Substitutions in a minibinder against a Halanaerobium YlbF family regulator

The target is a YlbF family regulator from Halanaerobium, or possibly one domain of it.

Target sequence: MSKISEKAQELGQLLINSEEYLKMEKAEESLENDEKAVEMLNNFEEKQQEFANDRSNQELRTELQSLQKEMLKNDKINNYFQTQQQFGKLMDTINHEISHILNPDQGCCSSDEGCCS

The starting binder has 74 residues and three helices: NRVARIVRRARRRMSFYPVSGDESSIKNTAAVAVLEALNVIEDEEASEEEKEEAKDAIEEIEELAEELLELAED

Predicted structure:
Amino acid sequence: MSKISEKAQELGQLLINSEEYLKMEKAEESLENDEKAVEMLNNFEEKQQEFANDRSNQELRTELQSLQKEMLKNDKINNYFQTQQQFGKLMDTINHEISHILNPDQGCCSSDEGCCS
Amino acid sequence: NRVARIVRRARRRMSFYPVSGDESSIKNTAAVAVLEALNVIEDEEASEEEKEEAKDAIEEIEELAEELLELAED
């Protein structure tokens, strides 16, 4: 096993044990115990597959948008989405740090206000 | 079955993005799921069947992420 692979596994363990990941995992458990929430997600996933096979279909696109709005009214789905976004911000930070090391000329102007005029 | 759980969680986590979504969130979700599957492949206590399932799961996750990223661009 290479040293890079070892460090990647260590990072993965830190991510899985992070507060952000554990909150997302708890929200998933609450969601999975809600039969209505699971049904709404399954229906949305089916519609996504239909849209993937017919990408120009504006009616399917509108249906997906309407289903997502309805799902976000469910407290369990909404909480899950919020925890997923918080974990996503942690991942974005990690990805930006790595990208900055690999491409140092790009780090200032692409992401944060206050770095550029 | 932990591999099936990995795939199910990744699919559900990515489901929200094509309609209102953030391209980076789809990529981040896929990256974590691939890391979880790689942990199964490198687990010496995992069976050969479980490791093969994890390799298949990586392909499935990457294909789903590509489909969802294309939808998010529209």

The site is almost entirely helical. It combines the target's hydrophobic F44, M71, L72, Y80, F81 and F87 with acidic E25, E28 and E32 and several glutamines. All structures and binding changes here are computed from modelled interfaces, with nothing measured. Each candidate is built on and compared with the reference, the best design so far.

The first candidate combines E42->S and L71->K. Here is the predicted call: binding is flat. In the reference, binder E42 on helix 2 only grazes target Q9, while L71 on helix 3 rests against target F51, A52 and R55. The candidate cannot be placed reliably, so its contacts are unknown. Neither substitution is kept.

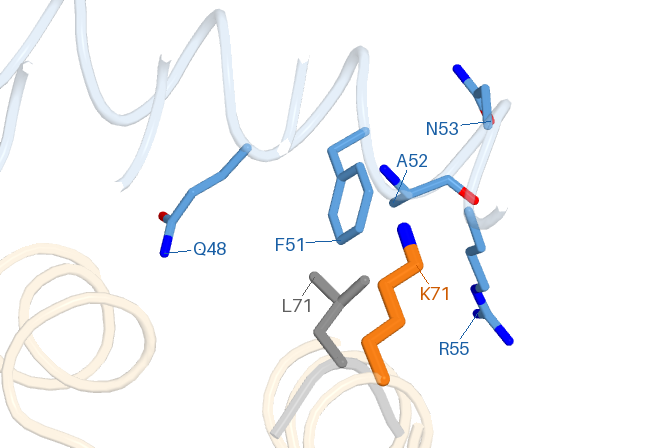
L71->K laid onto the earlier pose near target F51, A52 and R55, with the old side chain gray, the new one orange and target residues blue. These views use one predicted model apiece and draw its polar contacts as dashes; the description keeps to bonds found in a majority of the models.

The variant with R12->Y and R13->K underperforms the reference in predicted binding. Both sit on helix 1, where R12 hydrogen-bonds to target N42, and R13 lies against target M24, Y80 and Q84 and forms a salt bridge with target E28. Losing a positive charge near an acidic surface could be the cost, but the new pose is too uncertain to tell. The pair is dropped.

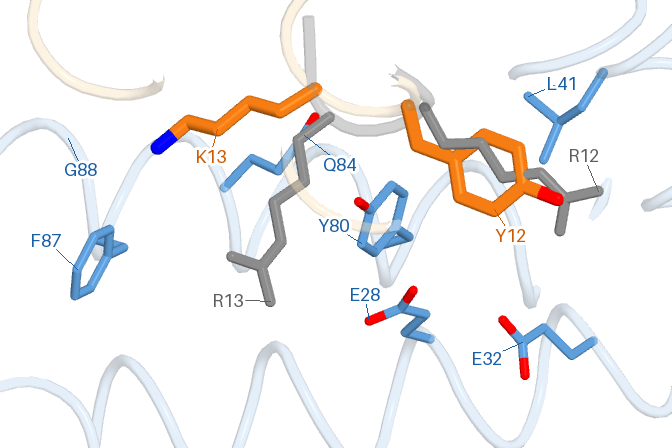
R13->K and R12->Y with target E28, E32, L41, Y80 and Q84.

The computed effect of P18->S with T29->V is strongly favorable. On helix 2, T29 has no consistent partner, whereas valine, similar in shape but nonpolar, settles against target Q84. Position 18 brushes target Q48 either way, though removing proline may relax the end of helix 1. Binder F16 and Y17 gain contact with target L72 and F81 respectively, while R9 and the S15 backbone lose hydrogen bonds. Closer hydrophobic packing may explain the gain, with the credit undivided. This candidate becomes the reference.

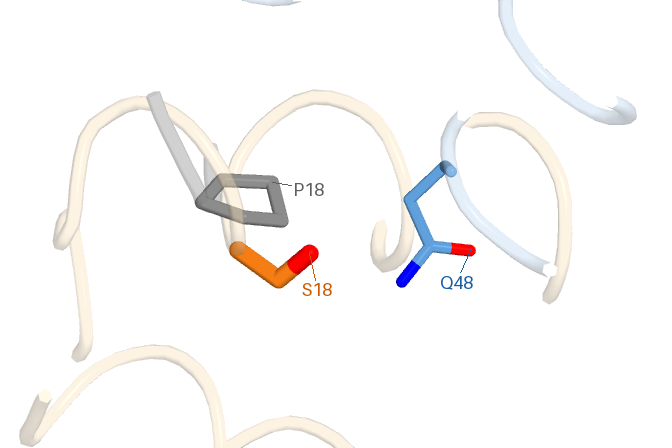
P18->S beside target Q48.

Predicted binding with F16->A worsens sharply. The F16 ring on helix 1 nestles among target F44, Q68, M71, L72 and F81, and its backbone hydrogen-bonds to that glutamine. The variant has no dependable pose, but a methyl group would presumably leave this hydrophobic pocket mostly empty. As a lone substitution, it ties the loss to position 16, and F16 stays.

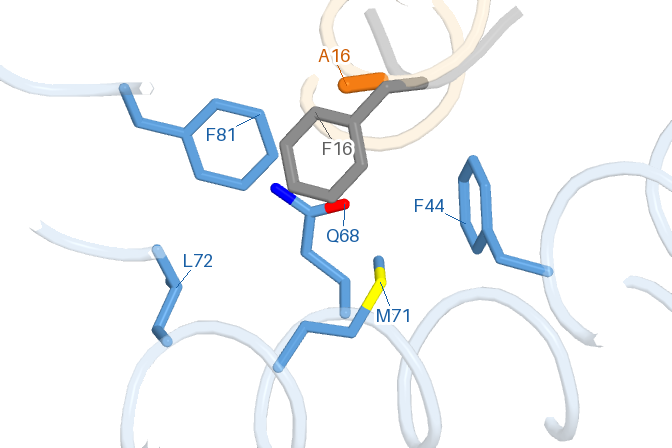
F16->A among target F44, Q68, M71, L72 and F81.

For S15->G with D74->N, the model calls binding flat. Binder S15 touches and hydrogen-bonds to target Q48, while glycine only skims target F44 and Q48. At the binder's tail, N74 adds a backbone hydrogen bond with target R61, which D74 hardly reaches. Either the serine's bond is worth little or the changes offset each other. The reference stands.

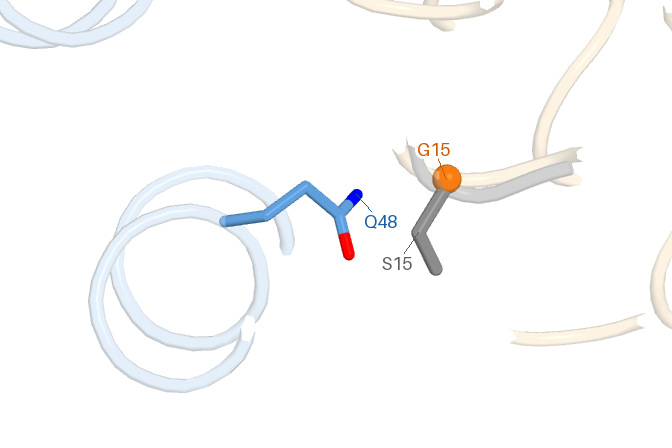
S15->G beside target Q48.

The variant carrying R13->K and L71->A parallels the reference in modelled binding. Lysine keeps the charge and the contacts with target Y80 and Q84, trades target M24 for F81, and hydrogen-bonds to Q84. A71 gives up the leucine's contact with target F51 and A52. Neither original side chain seems essential here, which hints that R12->Y caused the earlier loss, although the background differs. Neither substitution is adopted.

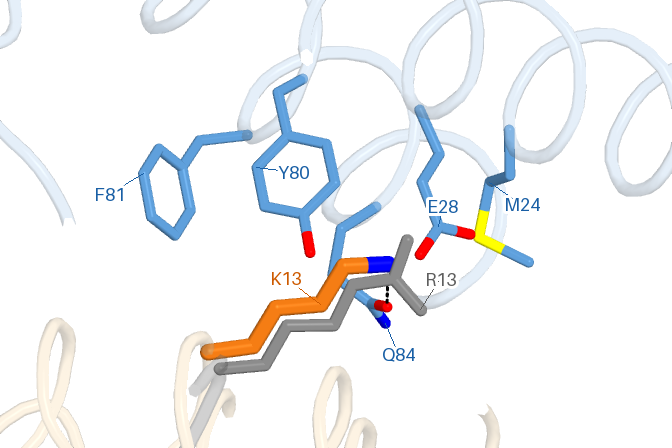
R13->K with target M24, E28, Y80, F81 and Q84.

The predicted effect of N28->G with E42->Q is neutral. Binder N28 on helix 2 sits against target G88 and hydrogen-bonds to its backbone, and glycine loses both interactions. Binder Q42 makes fuller contact with target Q9, while L35 slips off target G12. These look like minor or compensating changes, and the reference is unchanged.

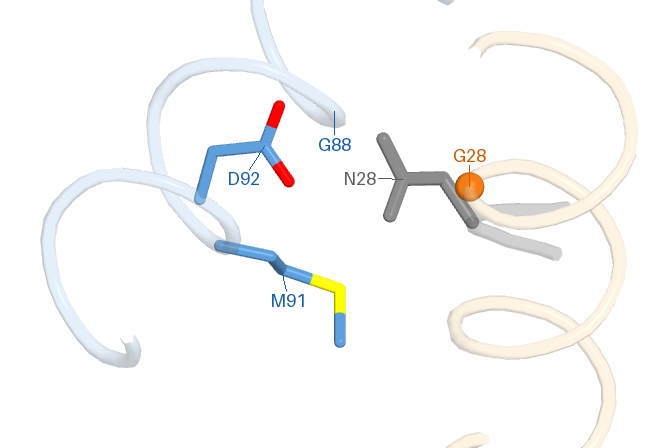
N28->G near target G88, M91 and D92.

Modelled binding with F16->I and E70->D falls steeply. Of the phenylalanine's pocket contacts, isoleucine retains only target F81, and neighboring binder R13, Y17 and V19 each lose contact too. D70 on helix 3 gains a backbone hydrogen bond with target R55. Given the alanine result, position 16 is the likelier cause: a short, branched side chain probably cannot fill the ring's space. The pair is discarded.

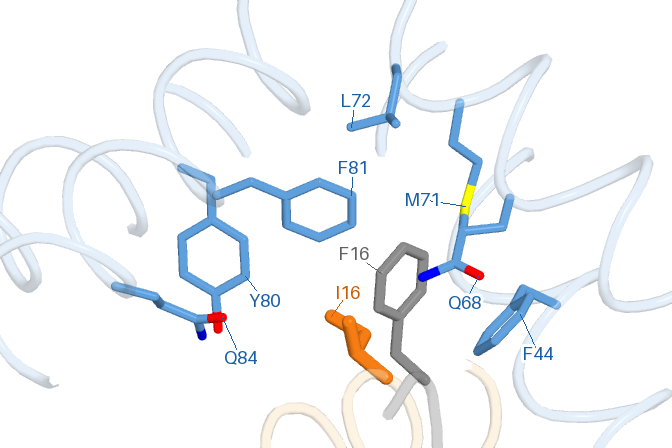
F16->I with target F44, Q68, M71, L72 and F81.

The prediction for E36->I with L68->V is that binding is far down. Binder E36 on helix 2 hydrogen-bonds to target Y21, despite lying near the like charge of target E25. Isoleucine still touches the tyrosine but cannot make that bond. On helix 3, V68 loses the leucine's faint contact with target Q48, and L71 leaves target F51. The missing bond or a shifted helix 3 could be responsible, and both original residues stay.

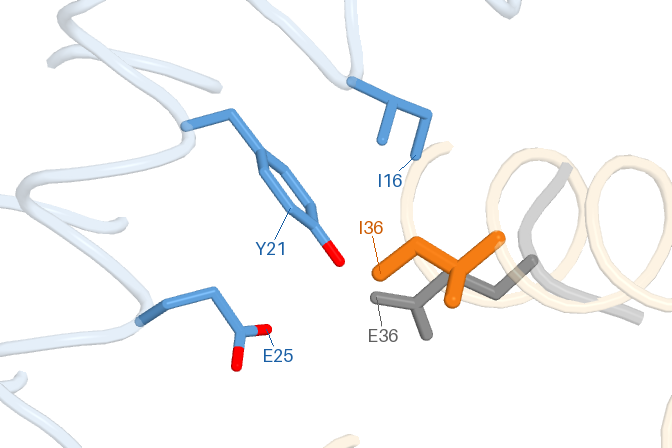
E36->I near target I16, Y21 and E25.

The variant with R12->N and F16->Y underperforms the reference in computed binding. In the reference, R12 forms salt bridges with target E32 and E45, and the short, neutral asparagine makes neither. Y16 keeps target F44, Q68 and F81 but loses M71 and L72, perhaps because its hydroxyl suits the nonpolar pocket poorly. Either substitution could account for the decline, and neither is kept.

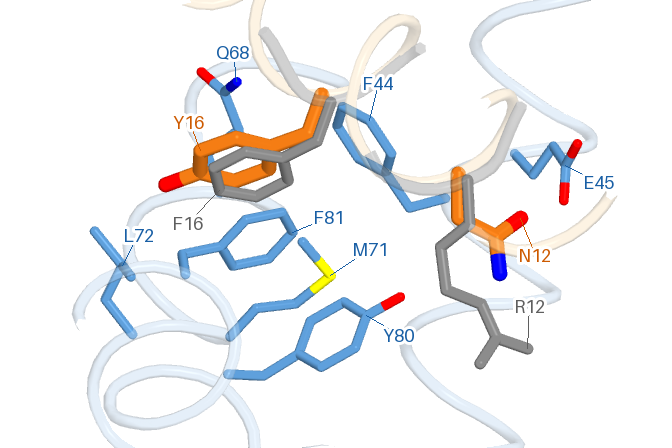
F16->Y and R12->N with target F44, E45, M71, L72 and F81.

The modelled effect of L35->K with E42->D is detrimental. Binder L35 on helix 2 covers target G12, L15 and I16, whereas lysine loses L15 and brings a charge to a nonpolar patch. D42 loses the glutamate's marginal contact with target Q9. Since earlier candidates tolerate changes at 42, the lysine is the stronger suspect. The reference stays.

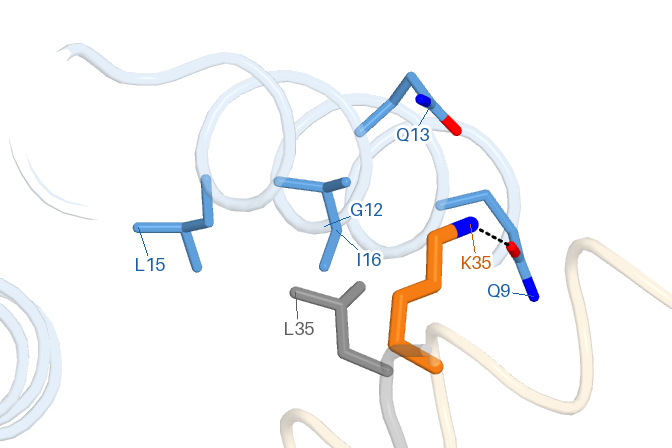
L35->K with target Q9, G12, L15 and I16.

Predicted binding with R13->A and A31->G holds. Alanine gives up the arginine's packing against target M24, Y80 and Q84, keeping only a light touch on target Y80 and F81. Position 31 on helix 2 grazes target M91 before and after. Despite its extensive contacts, R13 appears dispensable in this background. With no gain, the pair is set aside.

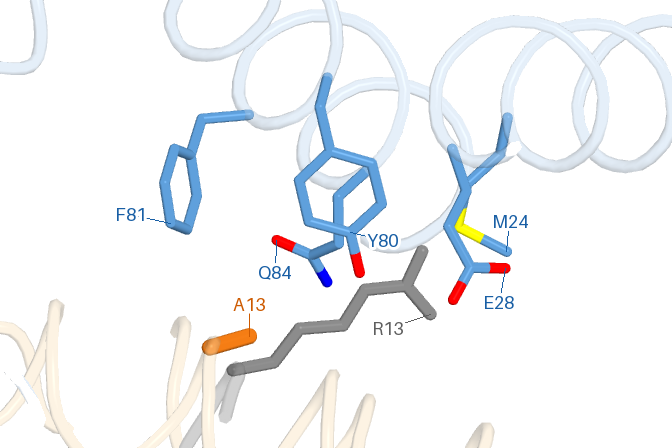
R13->A with target M24, E28, Y80, F81 and Q84.

For F16->G with S18->N, the computed call is that binding is down by a large margin. Glycine removes the ring from the pocket around target F44, M71 and F81, while S18 has only a slight contact with target Q48 to lose. No trustworthy pose emerges, but an emptied pocket would fit the other results at 16. Neither substitution goes forward.

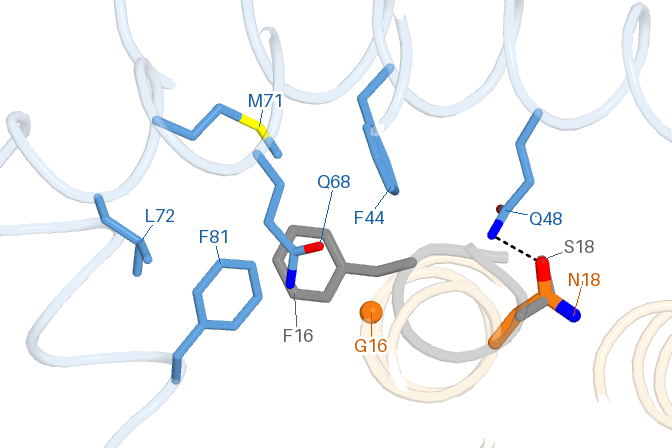
F16->G and S18->N with target F44, Q48, M71, L72 and F81.

The variant with Y17->A and V19->L falls far short of the reference in predicted binding. Binder Y17 lies against target F81, Q84 and Q85 and hydrogen-bonds to Q84, nearly all of which alanine loses. The larger L19 keeps target F44 and Q68 but exchanges L64 and Q65 for M71. Contacts rearrange along helix 1, suggesting that the lost ring, the added bulk or both unseat it. The pair is dropped.

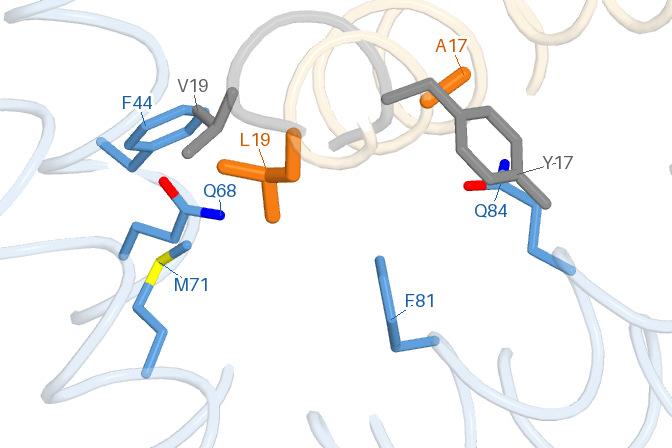
V19->L and Y17->A, with the old binder laid onto the new pose, near target F44, Q68, M71, F81 and Q84.

The computed effect of V32->A is favorable. Both valine and alanine at this helix 2 position touch target F87, and binder E42 gains contact with target Q9. The contacts do little to explain the improvement. Alanine favors helices more than valine does, and its smaller size may let the helix sit closer. This candidate becomes the reference.

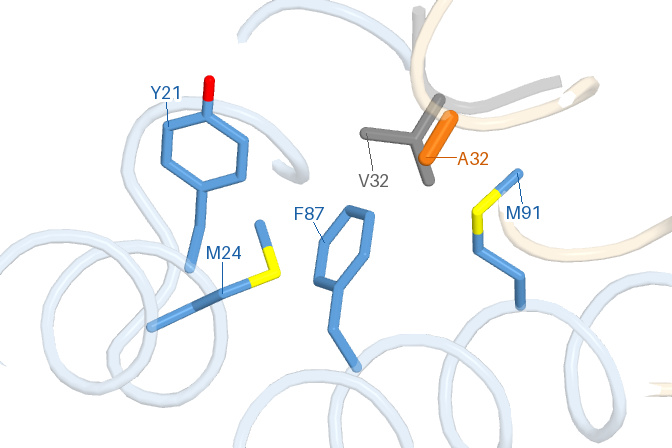
V32->A with target Y21, M24, F87 and M91.

Modelled binding with R9->H and S15->A improves. Binder R9 on helix 1 forms salt bridges with target E25 and E28. Histidine instead rests against target E28, E32 and Y80 and hydrogen-bonds to the latter pair, while A15 preserves the contact with target Q48. Binder R13 picks up a salt bridge with target E28, though R5 loses one with target E25. A compact polar ring may fit better here, but the helix-favoring alanine could also contribute. Both enter the reference.

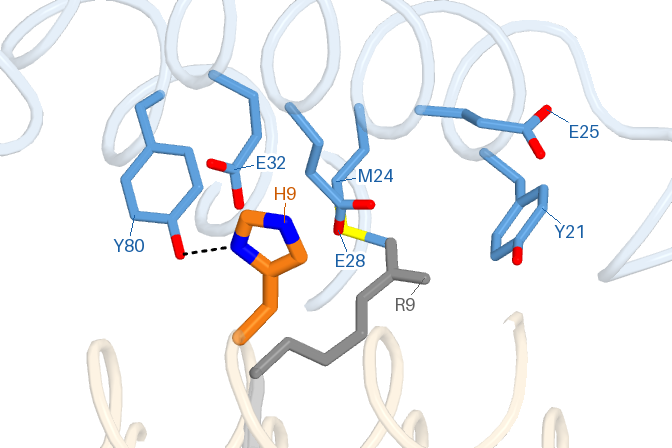
R9->H with target E25, E28, E32 and Y80.

With R13->L and L35->I, the predicted call is that binding is sharply down. L13 touches target Y80, F81 and Q84 but loses M24 and the salt bridge with E28. I35 keeps only target G12, losing L15 and I16. The earlier tolerance of alanine at 13 points toward position 35, though the arginine may matter more now that it pairs with target E28. Neither is kept.

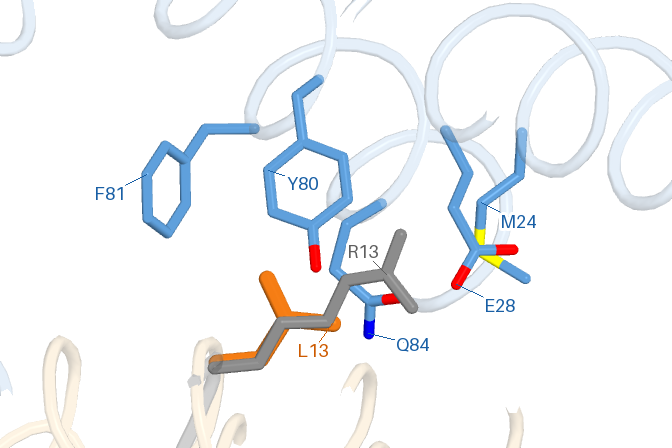
R13->L with target M24, E28, Y80, F81 and Q84.

The best design overall carries R9->H, S15->A, P18->S, T29->V and V32->A. Its predicted binding is far better than that of the start, and its interface is modelled with confidence.

Final sequence: NRVARIVRHARRRMAFYSVSGDESSIKNVAAAAVLEALNVIEDEEASEEEKEEAKDAIEEIEELAEELLELAED

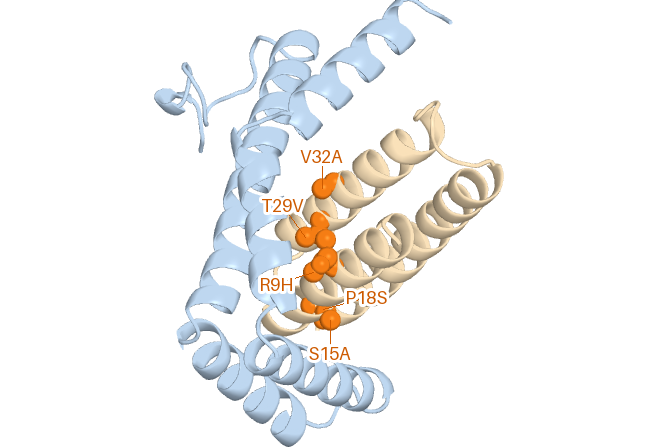
The final complex, with the target pale blue, the binder pale orange and the side chains that differ from the start as orange spheres.

Above all, the predictions favor phenylalanine at binder position 16, filling the pocket of target F44, Q68, M71, L72 and F81. Every candidate that replaces it fares worse, including the one with tyrosine. Evidence from paired substitutions also favors Y17 and V19 beside it, leucine at 35 against target G12, L15 and I16, arginine at 12 between target E32 and E45, and a hydrogen-bonding E36 at target Y21, along with L68.

The predicted gains come with modest side chains: alanine at 32 against target F87, valine at 29 together with serine at 18, and histidine at 9 together with alanine at 15. Positions 13, 28, 42 and 71 tolerate some changes, so a visible contact is not always a needed one. The predictions argue against shrinking the aromatic residues, removing the charge at 12, or putting a charged or beta-branched side chain at 35.